# Editing an antibody Fv against an obscura-group single domain-containing protein

The target, a single domain-containing protein from the obscura group, presents strands and loops that mix aliphatic and aromatic side chains with glycines and acidic residues. The chemical problem is to cover the nonpolar surface without leaving nearby charges or backbone groups short of partners. Every structure and effect here is a prediction, and none rests on a binding measurement.

Target sequence: MGFTPETEVSLNNYAHTAYPGRCVLDMEPSLVTLELGQGINLPNIPCVVLYCIGDGYGALHKCDHSKPPQSCRYGDFQKLDAAFPDCCQRKIICD

Starting Fv: VH: EVQLVESGGGLVQPGGSLRLSCAASGFDVFFLGISWVRQAPGKGLEWVASINPALRTIDYADSVKGRFTISADTSKNTAYLQMNSLRAEDTAVYYCARLLMPFHLLDLWGQGTLVTVSS VL: DIQMTQSPSSLSASVGDRVTITCRASQDIGSSLAWYQQKPGKAPKLLIYSASTLQSGVPSRFSGSGSGTDFTLTISSLQPEDFATYYCQQTLSVPITFGQGTKVEIK

The two are predicted to dock like this:
Amino acid sequence: MGFTPETEVSLNNYAHTAYPGRCVLDMEPSLVTLELGQGINLPNIPCVVLYCIGDGYGALHKCDHSKPPQSCRYGDFQKLDAAFPDCCQRKIICD
Amino acid sequence: EVQLVESGGGLVQPGGSLRLSCAASGFDVFFLGISWVRQAPGKGLEWVASINPALRTIDYADSVKGRFTISADTSKNTAYLQMNSLRAEDTAVYYCARLLMPFHLLDLWGQGTLVTVSS
Amino acid sequence: DIQMTQSPSSLSASVGDRVTITCRASQDIGSSLAWYQQKPGKAPKLLIYSASTLQSGVPSRFSGSGSGTDFTLTISSLQPEDFATYYCQQTLSVPITFGQGTKVEIK
């Protein structure tokens, strides 16, 4: 049985002058552009979702792995293919 | 296709209740919030309530606090507006719109559903 | 609460005219302003956000300007499909507030 950590969100500036109004991510070898209201699962970081929310700003959603249950620690991810936030689920290891 | 579809409107007597639904497709309601905005016949737009599940925010207009409850069922990708203690002045077309926080921007709107509160 | 006041309440214009609609906020909102178009029997449609940024798919004859408390929506050459009611909205804070609307009618 897994434990699903809480999630967190941060606001970052993804503006690019060549793509006004869009969020732009430099994902070598190519750029990814998002229009207002579009989102993407980041390809190189499992269980991280970005949504473009206006004027080049993006809301970046992540799992908060800082608060395991008392006297326990997080083990492996158990549902990495699931939709956020369920993909945050971790095995817990209690000693 | 990205869209919002409202349902649940109808005719109700003063003091009655209705529940409106806002079914979203093409985006995840968990990440992008929903607002309800109403428009009385021949009148302008009036914001009613907002929810964003990821940000854990719920806000109400003063005119509906204590009577209306906004909620979301993210497993069904649907938001709801429970309207209790309805009054004649609640008569309006109720729109749901996608809410882009923290900017309070309403970039995508549904077709609206009519609520008529009349004796 | 932030009050939004539009001017004029209505106007009549001909196809090809330049149309200007103004919106005033009761306090400084920076560039946190959106414009919507609503045709009879239809939902509002976002035209402009952040005072001047044109929404995808909106014709370039629409433009927005201003910051602080005074904002303008301009239609450079009015088309038959532009006869509608236009609303401004401050996007800074709750309660979300709209201007009272400006009806653009055919002359």

Numbering runs sequentially along each chain rather than following an antibody scheme. Each design is built on and compared with the current lead, initially the starting Fv, and its edits carry forward only if it takes the lead.

## Heavy-chain F31L and light-chain L33V

Heavy-chain F31L with light-chain L33V is predicted to bind far worse. In CDR-H1, F31 rests against target V49, Y51, H61 and F84, a largely aromatic patch, while L33 in CDR-L1 has no steady contact. Both edits shrink a hydrophobic side chain, but the variant cannot be placed reliably, so the cause stays open.

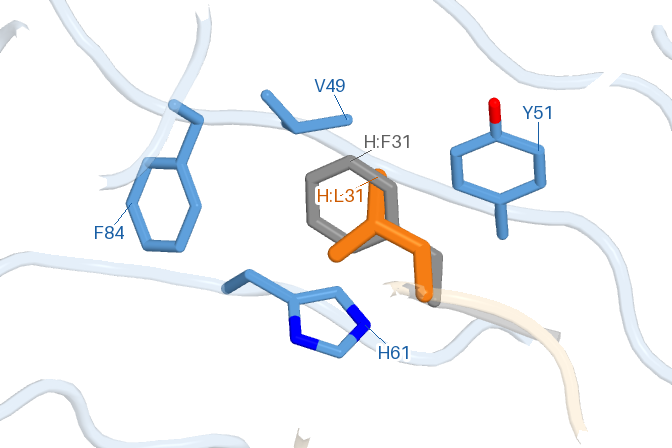
Heavy-chain F31L overlaid on the earlier pose beside target V49, Y51, H61 and F84, with the old side chain gray, the new one orange and target residues blue. These views use one predicted model apiece and draw its polar contacts as dashes; a bond that most other predictions lack is treated as absent in the text.

## Heavy-chain F31L and light-chain S31I

Pairing heavy-chain F31L with light-chain S31I also comes out far behind in the prediction. The CDR-L1 serine has no lasting target contact, and the model settles on no binding arrangement. The shared leucine invites suspicion, but neither design tests it alone.

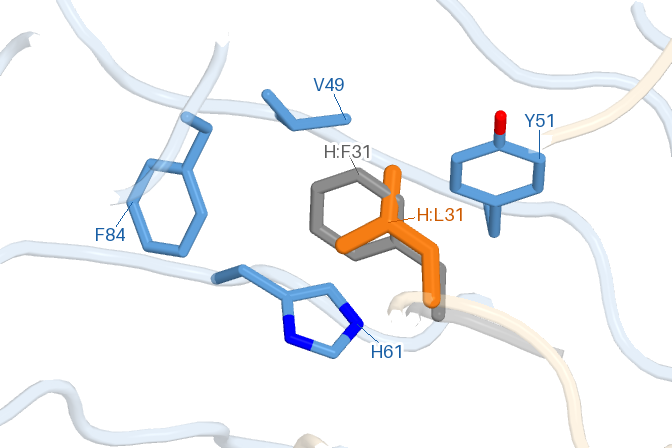
Heavy-chain F31L overlaid on the earlier pose, with target V49, Y51, H61 and F84.

## Heavy-chain A54Y/D107F

Heavy-chain A54Y/D107F is predicted to be very damaging. A54 in CDR-H2 grazes target H61, and D107 in CDR-H3 lies against target L36. Large rings might crowd either spot, though no dependable pose confirms this.

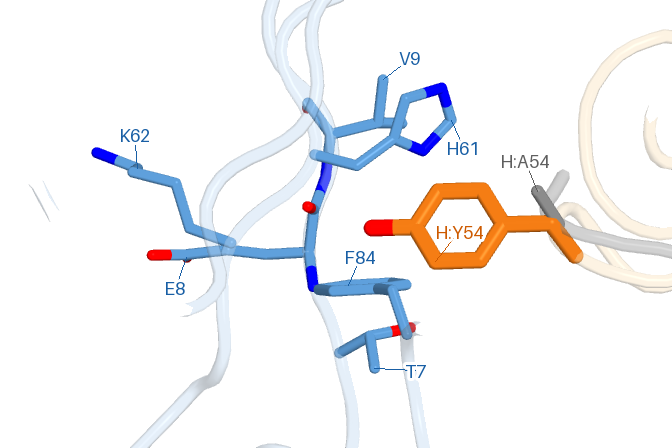
Heavy-chain A54Y overlaid on the earlier pose, near target T7, V9, H61 and F84.

## Heavy-chain D28N/F31L and light-chain T53R

Heavy-chain D28N/F31L with light-chain T53R is predicted to strengthen binding and becomes the current lead. In CDR-H1, D28 only brushes target Y51, whereas N28, whose amide can donate a hydrogen bond, forms one with the target F84 backbone. L31 keeps the phenylalanine's partners, so leucine can fit here, although heavy-chain L32 loses target G37.

In CDR-L2, T53 hardly reaches target D55; the longer, positive R53 forms a salt bridge with it and lies against target G21. The new polar pairings plausibly help, but no edit is isolated.

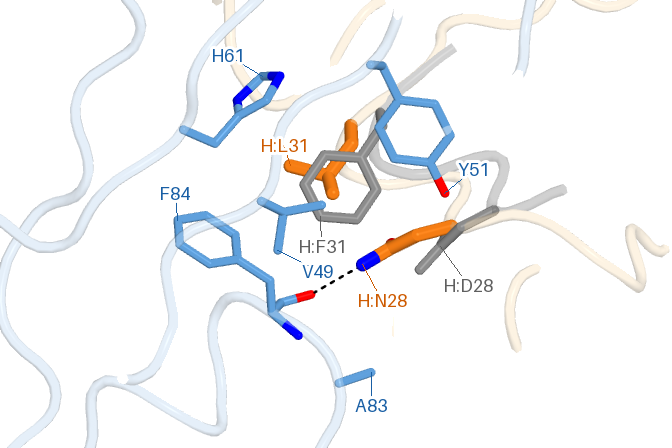
Heavy-chain D28N/F31L with target V49, Y51, H61, A83 and F84.

## Heavy-chain L32I/L105F and light-chain R53Y

By the model, heavy-chain L32I/L105F with light-chain R53Y is far less likely to bind. In the lead, heavy-chain L32 meets target Y51 and L105 meets target L36. The edits reshape both side chains and remove the charge that pairs with target D55. Without a reliable pose, these effects cannot be separated.

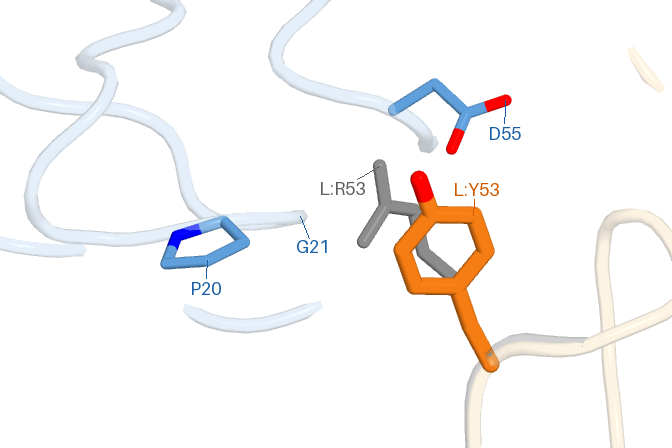
Light-chain R53Y overlaid on the earlier pose, with target P20, G21 and D55.

## Heavy-chain F30Y/L31F and light-chain S32L

Heavy-chain F30Y/L31F with light-chain S32L comes out behind in the prediction. Y30 keeps target F84 and P85 and adds a hydrogen bond to target T7. F31 covers the same patch as leucine, heavy-chain L32 regains target G37, and light-chain L32 stays uninvolved.

However, hydrogen bonds from heavy-chain N28 to target F84 and from light-chain S50 to target D55 disappear, as does heavy-chain F103's contact with target G54. These losses may outweigh the gains.

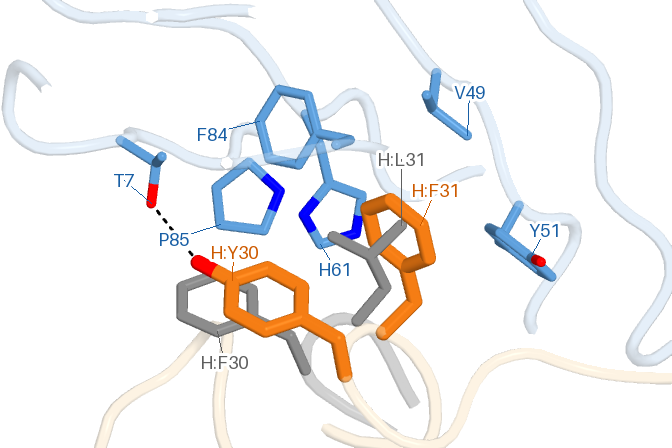
Heavy-chain F30Y/L31F with target T7, V49, Y51, H61, F84 and P85.

## Heavy-chain F27I/L31V

Heavy-chain F27I/L31V is predicted to weaken binding. I27 loses the phenylalanine's marginal contact with target Y51. V31 keeps target Y51, H61 and F84 but misses V49, suggesting that valine is too short to span the patch.

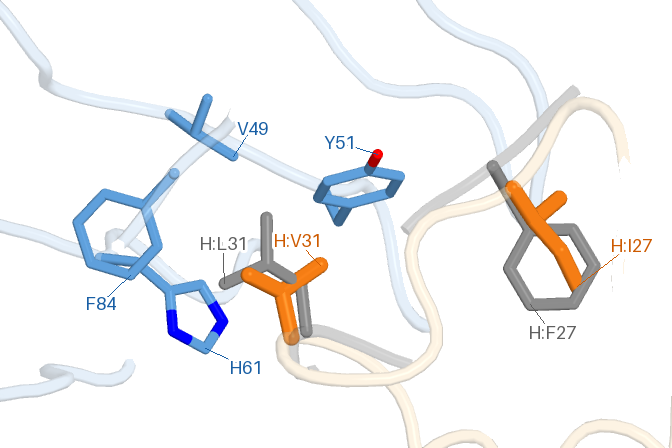
Heavy-chain F27I/L31V with target V49, Y51, H61 and F84.

## Heavy-chain R98H and light-chain Y49R

The combination of heavy-chain R98H and light-chain Y49R falls far behind in the prediction. R98 in CDR-H3 lies against target G37, and framework Y49 against target L36. Histidine has less reach, and arginine puts a charge beside a leucine. Either could matter, but the placement is too uncertain to tell.

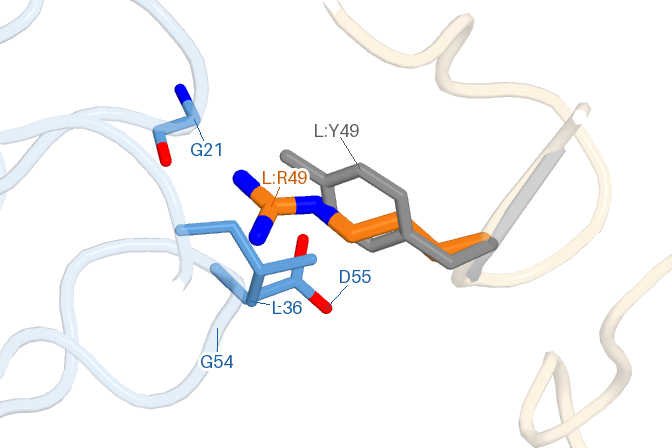
Light-chain Y49R overlaid on the earlier pose, with target G21, L36, G54 and D55.

## Heavy-chain F27G/D107E and light-chain S50K

Heavy-chain F27G/D107E with light-chain S50K is predicted to bind much worse, and no trustworthy pose emerges. F27 skims target Y51, D107 skims target L36 and G37, and S50 hydrogen-bonds to target D55. Glycine may loosen CDR-H1, and lysine may not fit the serine's place despite its complementary charge.

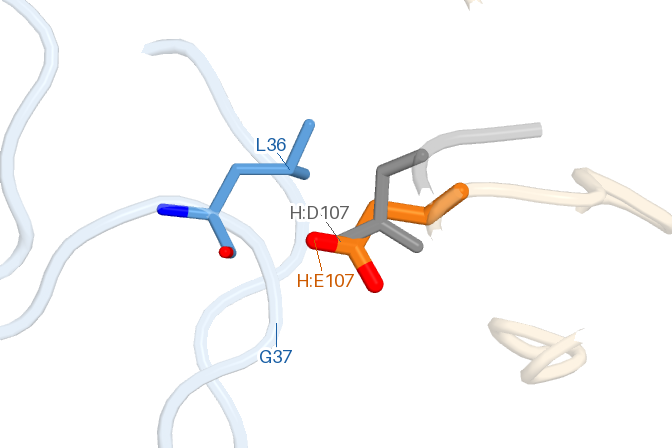
Heavy-chain D107E with target L36 and G37.

## Heavy-chain L31P and light-chain S31K/R53T

The model finds heavy-chain L31P with light-chain S31K/R53T very damaging. P31 retains target Y51 and H61 but loses V49 and F84. T53 gives up the salt bridge to target D55 and only brushes G21, while K31 finds no steady partner. Light-chain Y49 gains a hydrogen bond to the target G21 backbone, apparently too little to offset losses on both chains.

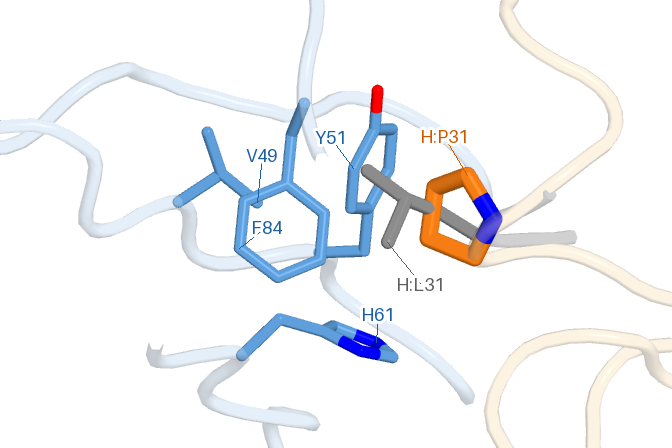
Heavy-chain L31P with target V49, Y51, H61 and F84.

## Heavy-chain L31V/D107L

For heavy-chain L31V/D107L, the prediction is much weaker binding. Valine again misses target V49. L107 makes fuller contact with target L36 than aspartate does, and heavy-chain L100 gains target G37, while heavy-chain F103 loses target G54. Added hydrophobic contact does not rescue the design, and the contacts do not fully explain so large a drop.

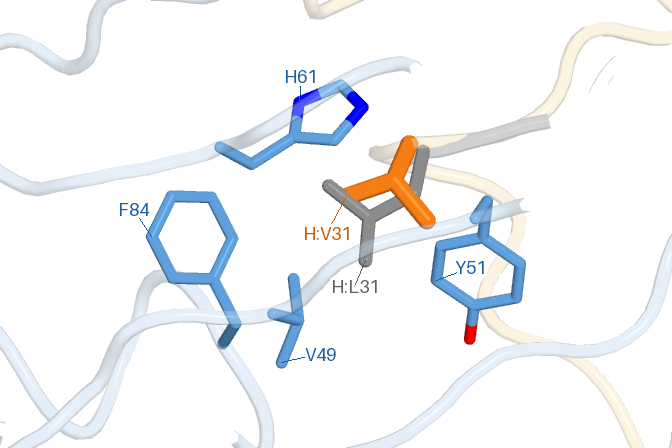
Heavy-chain L31V with target V49, Y51, H61 and F84.

## Heavy-chain N28H/L31D/P102L

Heavy-chain N28H/L31D/P102L is far less likely to bind, by the model. The edits replace the amide bonded to target F84, bring a charge to the patch around target V49 and Y51, and remove the CDR-H3 proline touching target L11. Burying aspartate is probably costly, though no credible pose is available to check.

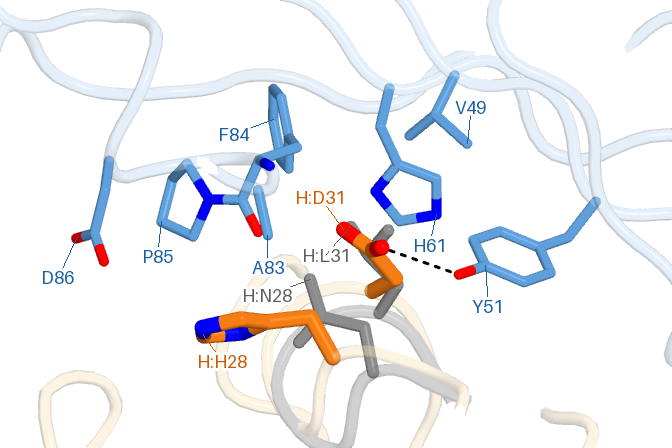
Heavy-chain N28H/L31D with target V49, Y51, H61, F84 and P85.

## Heavy-chain H104N and light-chain Q55R

Heavy-chain H104N with light-chain Q55R comes out ahead in the prediction and becomes the current lead. Neither residue at heavy-chain 104 in CDR-H3 holds a target contact, and R55 in CDR-L2 grazes target L36 just as glutamine does. The contacts do not explain the gain; added positive charge near an acidic target is one possibility.

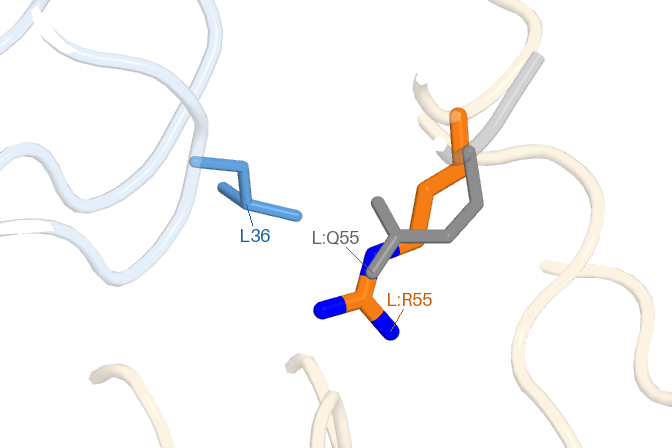
Light-chain Q55R with target L36.

## Heavy-chain R98F/L100I

Heavy-chain R98F/L100I is predicted to weaken binding sharply. In the current lead, R98 hydrogen-bonds to the target G37 backbone, and L100 nestles against target L36 and I53. Phenylalanine's ring cannot make that bond, and isoleucine branches nearer the backbone. The variant's position is unresolved, so either edit may be responsible.

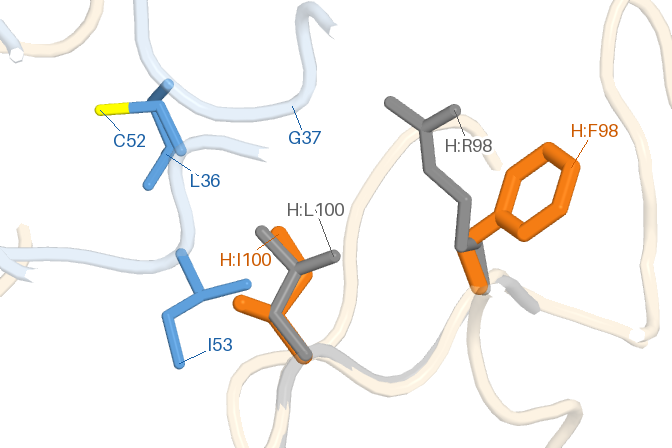
Heavy-chain R98F/L100I overlaid on the earlier pose, with target L36, G37, C52 and I53.

## Heavy-chain V29I/P53I

Heavy-chain V29I/P53I is predicted to be advantageous, and both edits join the current lead. Neither position, in CDR-H1 and CDR-H2 respectively, steadily touches the target before or after. Elsewhere, heavy-chain L31 gains a backbone hydrogen bond to target H61, heavy-chain F103 reaches target L11, and light-chain R53 reaches target P20. The isoleucines may act indirectly by adjusting loop shape.

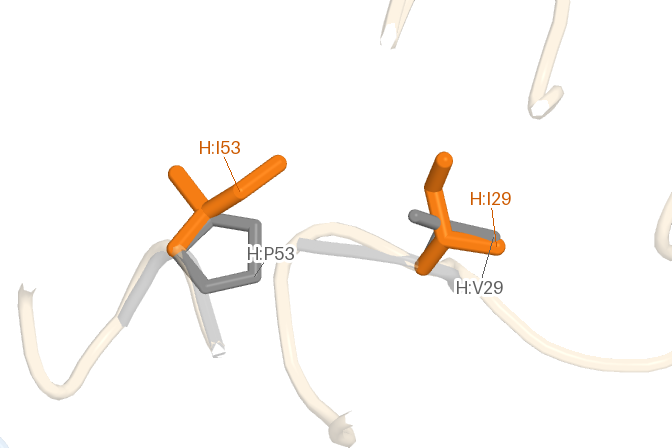
Heavy-chain V29I/P53I, with no target residue near enough to draw.

## Heavy-chain L32I/R98L

With heavy-chain L32I/R98L, the Fv is predicted to bind far worse and cannot be positioned with confidence. Isoleucine reshapes the side chain that meets target Y51, and leucine cannot supply arginine's hydrogen bond to target G37. Both positions have appeared only in poorly scoring combinations, never alone.

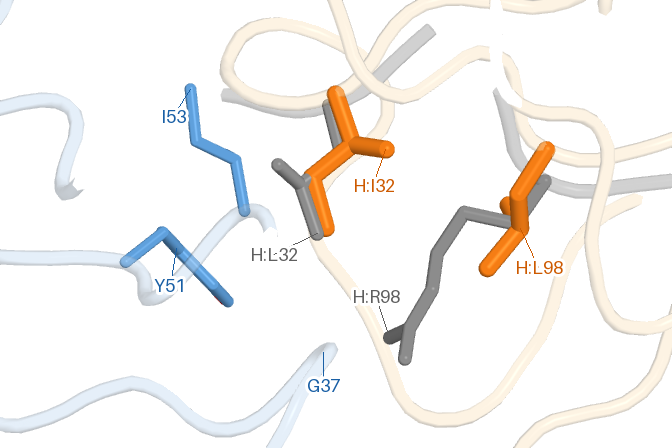
Heavy-chain L32I/R98L with target G37, Y51 and I53.

## The final design and what the target wants

The best design carries heavy-chain D28N/V29I/F31L/P53I/H104N and light-chain T53R/Q55R. It is predicted to bind far better than the starting Fv, with a confidently modelled interface.

Final Fv: VH: EVQLVESGGGLVQPGGSLRLSCAASGFNIFLLGISWVRQAPGKGLEWVASINIALRTIDYADSVKGRFTISADTSKNTAYLQMNSLRAEDTAVYYCARLLMPFNLLDLWGQGTLVTVSS VL: DIQMTQSPSSLSASVGDRVTITCRASQDIGSSLAWYQQKPGKAPKLLIYSASRLRSGVPSRFSGSGSGTDFTLTISSLQPEDFATYYCQQTLSVPITFGQGTKVEIK

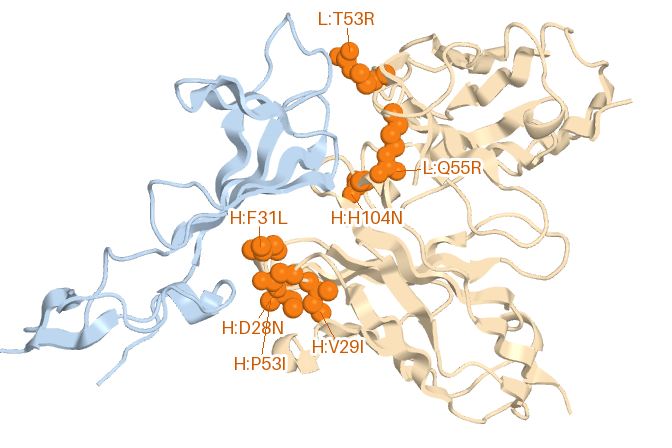
The final complex, with the target pale blue, the binder pale orange and side chains that differ from the start as orange spheres.

The predictions favor a hydrophobic side chain at heavy-chain 31 long enough to span target V49, Y51, H61 and F84. Leucine serves, flanked by heavy-chain F30 on target T7, F84 and P85 and heavy-chain L32 on target Y51. Heavy-chain L100 and L105 and light-chain Y49 surround target L36, while heavy-chain P102 and F103 cover target L11, with F103 extending to I53 and Y57.

Around these, the model favors hydrogen-bond donors for exposed backbone and positive charges for acidic residues. Heavy-chain N28 and R98 bond to the backbones of target F84 and G37, light-chain R53 pairs with target D55, and heavy-chain R56 pairs with target E6.

The predictions argue against valine, proline or aspartate at heavy-chain 31, against replacing heavy-chain R98 or light-chain R53, and against heavy-chain L32I or substitutions at heavy-chain D107. Each warning rests on combined edits, so it applies most firmly to the combinations tried.